The starting design was a three-helix minibinder of 63 residues, directed against a DUF4143 domain-containing protein from Sulfolobaceae. No binding was measured in this work: every structure and every outcome was predicted by computation.

Target sequence: MNNFSNLVYLHDIIETIIVYNPNFVMTLLQANAGDWAKRIIGIKYSSKEVKLPNDRVIDALYVATDVELKNVCIGFEVKSGNGIDREQLEEELEGLKELRECNRSYLIVVAQREPDVTLERTYYIPLFSFLPKIKEVVGLVSKFVREIEERD

Starting binder sequence: SRKELLRLLKIFDEELDEHIKTSEALRDFVEAFLIVIEEEPGLDREDKRKIYEAIARYLEKNQ

Backbone model:
Amino acid sequence: MNNFSNLVYLHDIIETIIVYNPNFVMTLLQANAGDWAKRIIGIKYSSKEVKLPNDRVIDALYVATDVELKNVCIGFEVKSGNGIDREQLEEELEGLKELRECNRSYLIVVAQREPDVTLERTYYIPLFSFLPKIKEVVGLVSKFVREIEERD
Amino acid sequence: SRKELLRLLKIFDEELDEHIKTSEALRDFVEAFLIVIEEEPGLDREDKRKIYEAIARYLEKNQ
Repeated sequence: MNNFSNLVYLHDIIETIIVYNPNFVMTLLQANAGDWAKRIIGIKYSSKEVKLPNDRVIDALYVATDVELKNVCIGFEVKSGNGIDREQLEEELEGLKELRECNRSYLIVVAQREPDVTLERTYYIPLFSFLPKIKEVVGLVSKFVREIEERD
Repeated sequence: SRKELLRLLKIFDEELDEHIKTSEALRDFVEAFLIVIEEEPGLDREDKRKIYEAIARYLEKNQ
């Protein structure tokens, strides 16, 4: 089994952080996305690689609860490369709007550079914002290698 | 050697604290970091597998 291929790429690491560390990611949203993010009181669940009603696949999805106890869906598209496809983002946002459990839906683009596109309810988080979690990974690897060296 | 790798890992940690200022730099850093681990002669295939499994388990725990 080759677990490395699932975490070799920055895309997979970022996606895993989003799915499993919602409190950290919500802190990033509250700092970067807009006042709506400050009205979120909890994440009901997170999912990865979610197929939307229009057959687009979003990298991650939160179903959150706001201060009015309504569902807010937050979709994530992780772009570790350089290209941003406006058509893809438009279709992902439309697919998110079609999720019946969501009172309101937002699209979050995690990328190296802010997309040169203007879409409603679409926001940007720089990849750089994930640095604290990447530093934790580097520390973990350092600890592991040290343990191997000490045993030999 | 693993001792040389440990020195490189300390340099990587310092780069994160002081030199990584953009998303592009972070992307390049992560790629370089993974390549250094993959190509280290002092780590056999089982060592690398355990490292990558530890990363996955760590990231999958809610922090």

The binder's first and third helices lay along the target's C-terminal helix, and its second reached across to the N-terminal region and the loops around S80 and Q112. Much of the contact was nonpolar, notably with target V138, V141 and V145, while binder R2 and D17 formed salt bridges. Each variant was made from the best design at that point, the incumbent, and compared with it.

Taken alone, R27->E was predicted to bind about as tightly as the incumbent and was not kept. In helix 2, the arginine had rested against target L10 and Q112 and hydrogen-bonded to the backbone of S80. Glutamate still touched L10 and bonded to S80 and Q112, suggesting that these uncharged partners could accommodate either charge.

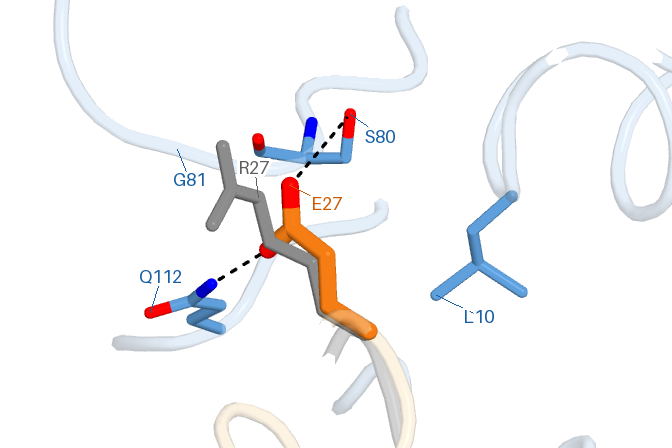
R27->E beside target L10, S80 and Q112, with the old side chain gray, the new one orange and target residues blue. These views use one predicted model apiece and draw its polar contacts as dashes; the text counts only contacts that most of the models share.

For Y58->I, in helix 3, the computed reading was a large loss of affinity, and the variant was discarded. The tyrosine had lain against target E136 and L140 and hydrogen-bonded to E136. The variant could not be placed reliably, but isolating a cause was not possible from that; isoleucine's shorter reach and lack of a hydroxyl were plausible ones.

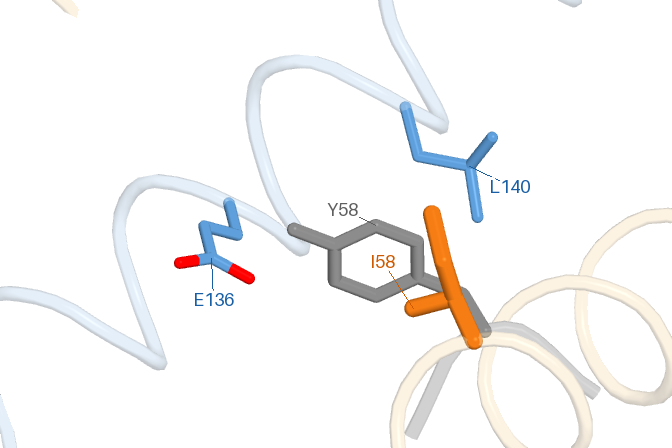
Y58->I with target E136 and L140.

According to the prediction, L6->D made the binder worse at holding the target, so the incumbent stood. This helix 1 leucine had covered target V145, R146 and E149. No dependable binding geometry emerged for aspartate, which presumably offered too little nonpolar surface and brought a like charge near E149.

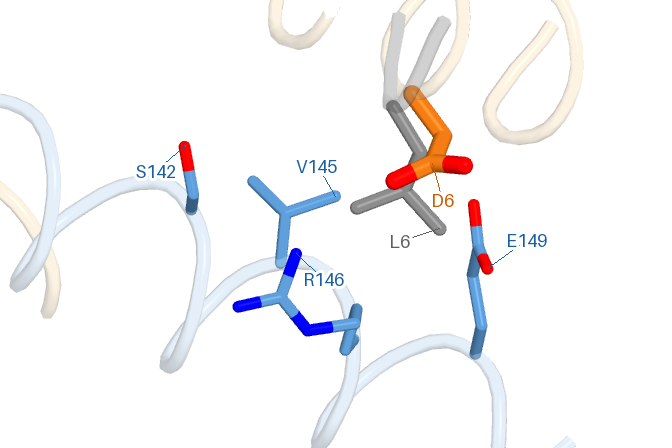
L6->D with target V145, R146 and E149.

With L6->R and E31->K together, the modelled hold was much weaker, and neither was retained. The first replaced the same leucine, while the second reversed a helix 2 charge that had no consistent partner on the target. The resulting complex was too uncertain to interpret, and the loss could not be divided between them.

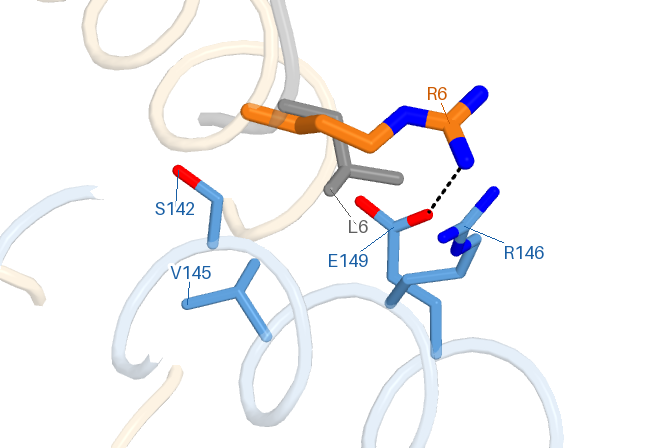
L6->R with target S142, V145, R146 and E149.

The variant combining T22->S and L34->F was predicted to bind far more tightly and became the incumbent. Binder position 22, in the loop before helix 2, only grazed target F128 with either side chain. In helix 2, L34 had touched target V8, whereas F34 reached both V8 and I13. The larger ring may have filled this hydrophobic patch better, although neither substitution was tested separately.

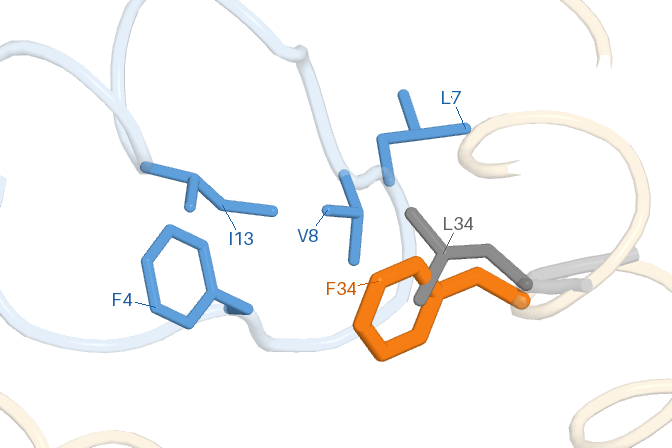
L34->F with target F4, L7, V8 and I13.

Y52->T, in helix 3, probably made no real difference to computed affinity and was not adopted. The tyrosine had leaned on target F4, which threonine scarcely reached. Binder E38 picked up F4 and binder L16 met target V138, perhaps offsetting the loss.

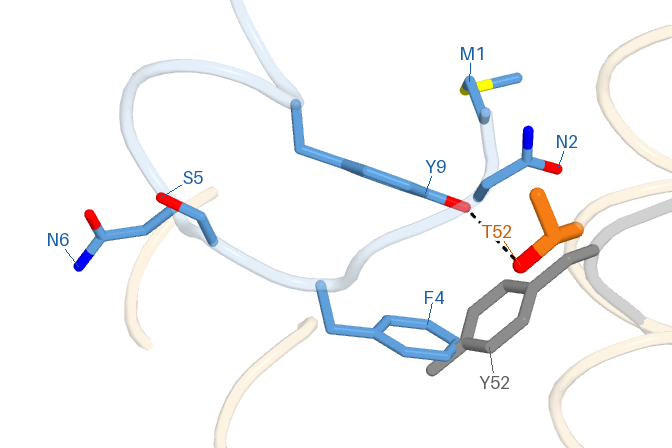
Y52->T with target F4, N6 and Y9.

By the prediction, Y52->K left the binder no better or worse at holding the target, and it too was set aside. Lysine exchanged the contact with target F4 for packing and a hydrogen bond with Y9, which binder F34 also reached. Binder L16 and I20 lost target L131, however, so the changes may have cancelled out.

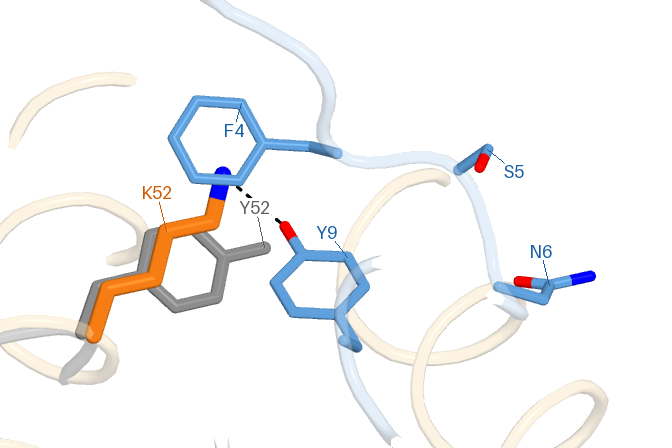
Y52->K with target F4, N6 and Y9.

In the variant carrying F33->L and E60->H, the predicted hold was far weaker, and both were dropped. In helix 2, F33 had covered target V138 and V141, but leucine merely brushed V138. Near the end of helix 3, histidine lay against target Y20 as glutamate had. The lost aromatic packing was the likelier cause, though it was not isolated.

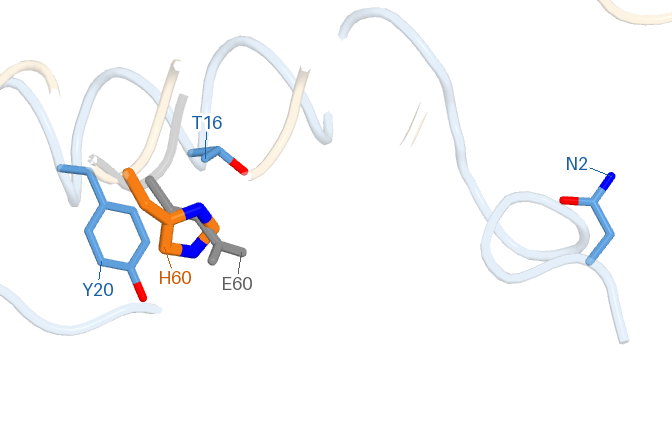
E60->H with target T16 and Y20.

Together, L9->S and F33->H were expected to bind far less tightly than the incumbent, which remained. Binder L9, in helix 1, had contacted target V141, S142 and V145, adjoining the valines under F33. The variant had no trustworthy placement. Two polar replacements probably suited this nonpolar stretch poorly, but their separate shares were unknown.

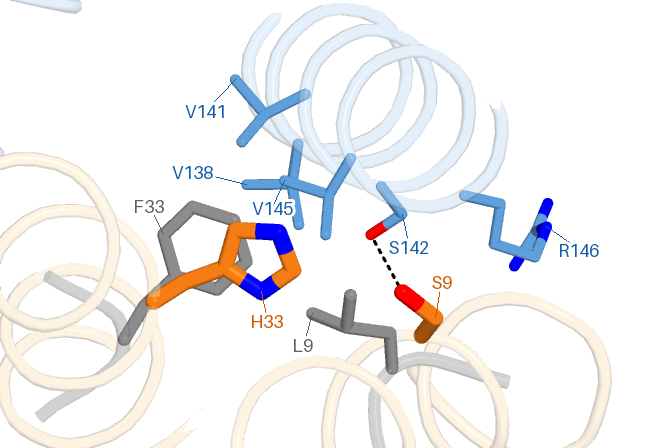
L9->S and F33->H with target V138, V141, S142 and V145.

The computed verdict on L9->A was a loss of affinity, and leucine was kept. Alanine gave up the packing on target V141 and V145 and only skimmed V138 and S142, while binder R2, K3 and L6 each lost an interaction with target E149. A methyl group was apparently too small to seat helix 1 as before.

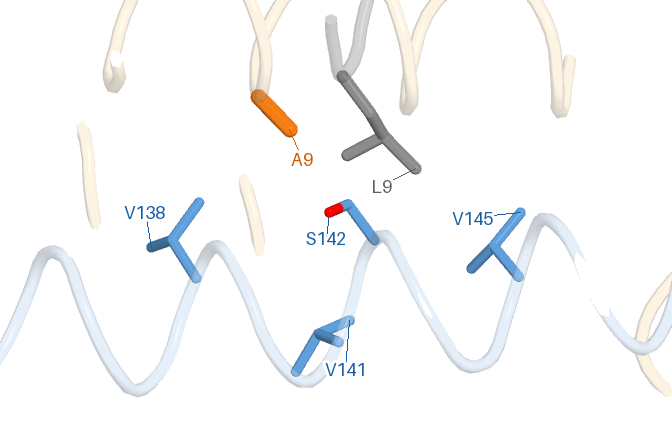
L9->A with target V138, V141, S142 and V145.

According to the prediction, Y52->F made the binder better at holding the target, and it was carried forward in a new incumbent. The ring moved from target F4 to Y9, and binder F34 exchanged target V8 for Y9, while binder L16 gained target V138. Lysine had made similar contacts without benefit, so contacts alone did not explain the gain. A wholly nonpolar ring may have fitted better beside Y9.

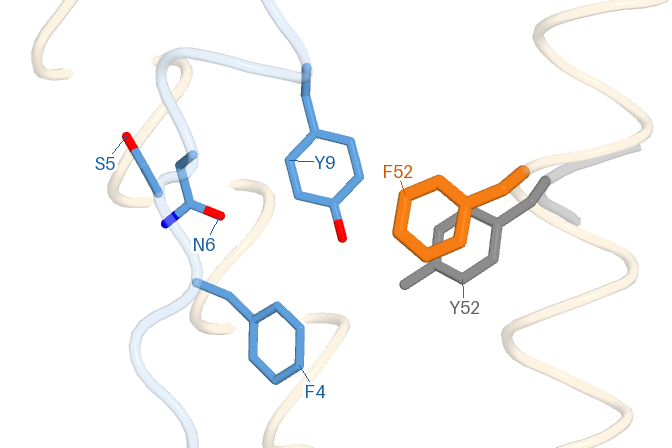
Y52->F with target F4, N6 and Y9.

In the single L6->R variant, the modelled hold was weaker, and the incumbent was unchanged. Arginine formed a salt bridge with target E149 but surrendered leucine's packing on V145, R146 and E149. Binder R2 and K3 also lost contacts. As with aspartate, a charge seemed a poor exchange for nonpolar coverage, even when it found a partner.

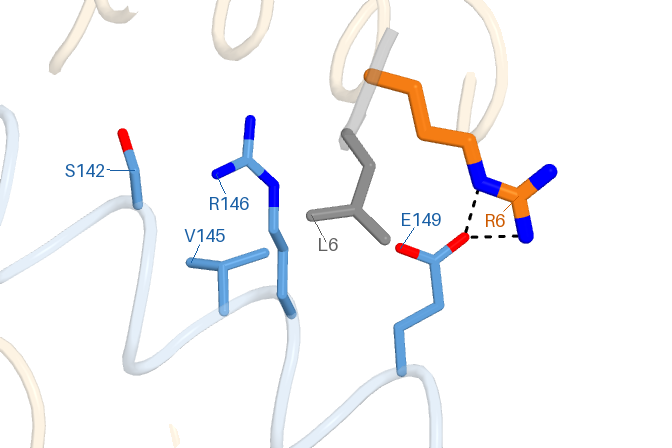
L6->R with target V145, R146 and E149.

Taken alone, E31->K was predicted to bind less tightly and was not kept. In this incumbent, binder E31 touched target N6 and hydrogen-bonded to it through the binder's backbone, whereas lysine made no lasting contact. Since the backbone atoms were the same, the substitution may have acted by shifting the local fit.

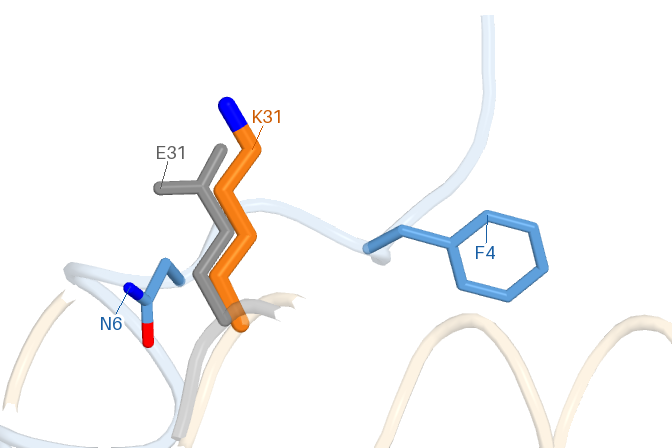
E31->K with target F4 and N6.

For S23->G with R27->E, the computation pointed to a loss of affinity, and both were discarded. Early in helix 2, S23 had sat against target Q112 and L127 and hydrogen-bonded to the backbone of L127 and F128; glycine hardly touched them. Glutamate at binder position 27 kept target L10 and the bond to Q112 and gained S80, but lost L7 and the bond to N82. Its earlier neutrality cast suspicion on the glycine.

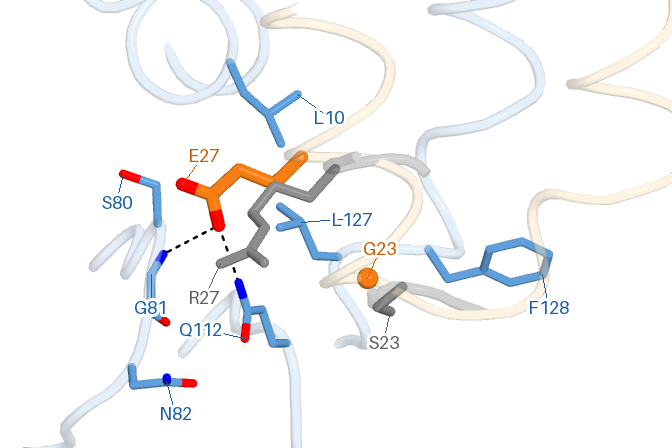
S23->G and R27->E with target L10, S80, N82, Q112, L127 and F128.

The prediction for S23->G by itself was also that the binder held the target less well, so serine stayed. Both hydrogen bonds to the target backbone disappeared again, as did the contact between binder L26 and target L131. Glycine thus sufficed for a loss, probably because the serine hydroxyl anchored this end of the helix, although added flexibility may have contributed.

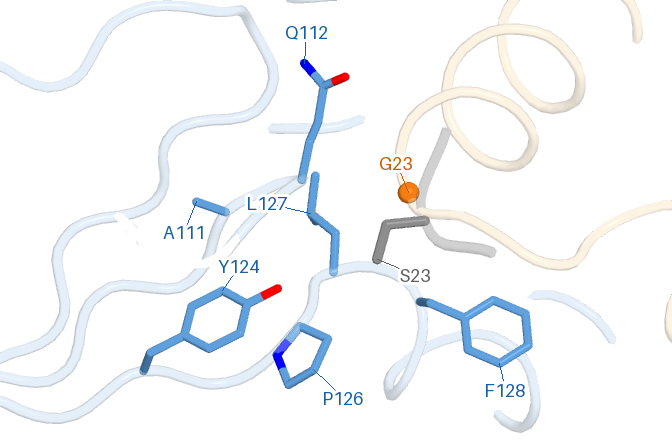
S23->G with target Q112, L127 and F128.

In the L9->D variant, the computed hold was weaker, and the substitution was not retained. Aspartate traded leucine's packing on target S142 and V145 for a salt bridge with R146, while binder R2 lost target I148 and D152. Like alanine, it appeared to lack the nonpolar bulk that kept helix 1 in place.

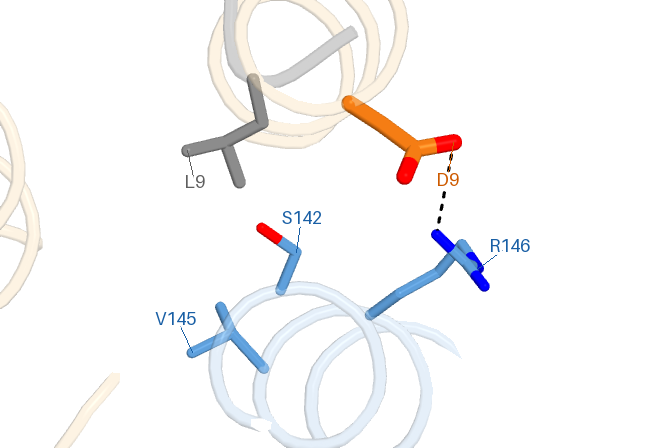
L9->D with target S142, V145 and R146.

Combined, L6->R and Y58->V were predicted to bind far less tightly, and the incumbent stood. Arginine again replaced leucine's packing with a salt bridge to target E149. Valine still touched target L140 but lost both the packing and the hydrogen bond with E136. The drop exceeded that for L6->R alone, suggesting, as isoleucine had, that a short branched side chain could not stand in for this tyrosine.

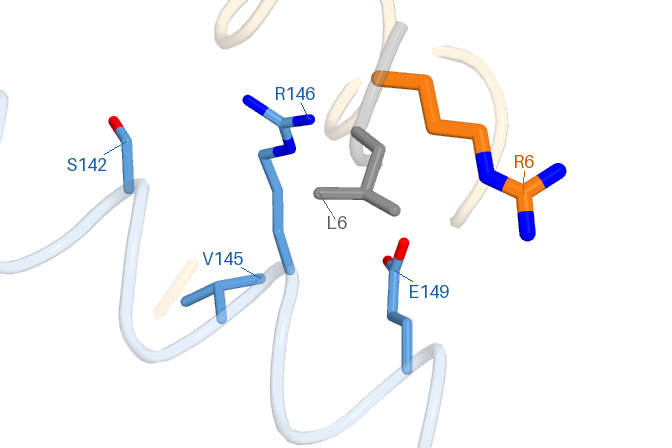
L6->R with target S142, V145, R146 and E149.

The best design overall carried T22->S, L34->F and Y52->F. It was predicted to bind far better than the starting design, and its interface was modelled with confidence.

Final binder sequence: SRKELLRLLKIFDEELDEHIKSSEALRDFVEAFFIVIEEEPGLDREDKRKIFEAIARYLEKNQ

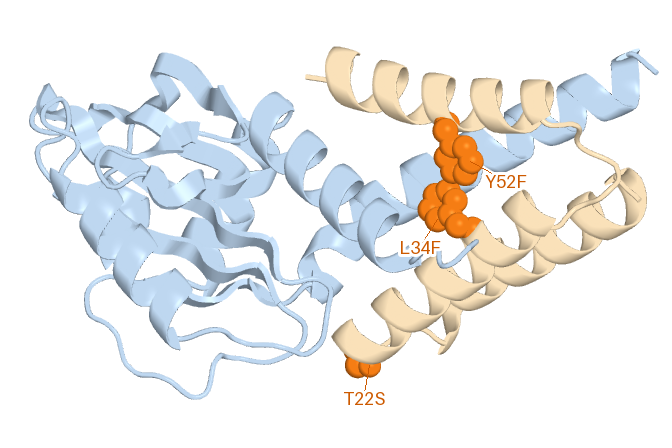
The final complex, with the target pale blue, the binder pale orange and side chains that differ from the start as orange spheres.

For this target, the predictions favored nonpolar coverage of the C-terminal helix: leucines at binder positions 6 and 9 over target V145 and its neighbors and, on evidence from paired substitutions only, phenylalanine at 33 over V138 and V141. Near target Y9 and I13 they favored phenylalanines at binder positions 52 and 34, the latter tested only alongside S22. Polar groups were preferred where they had specific partners, with binder S23 at the backbone of target L127 and F128, and binder Y58 at target E136. Binder position 31, near target N6, did better as glutamate than as lysine, while position 27 tolerated either charge. The predictions argued against shrinking the side chains at binder positions 9, 23 and 58, and against trading either leucine's packing for a charge, even one that formed a salt bridge.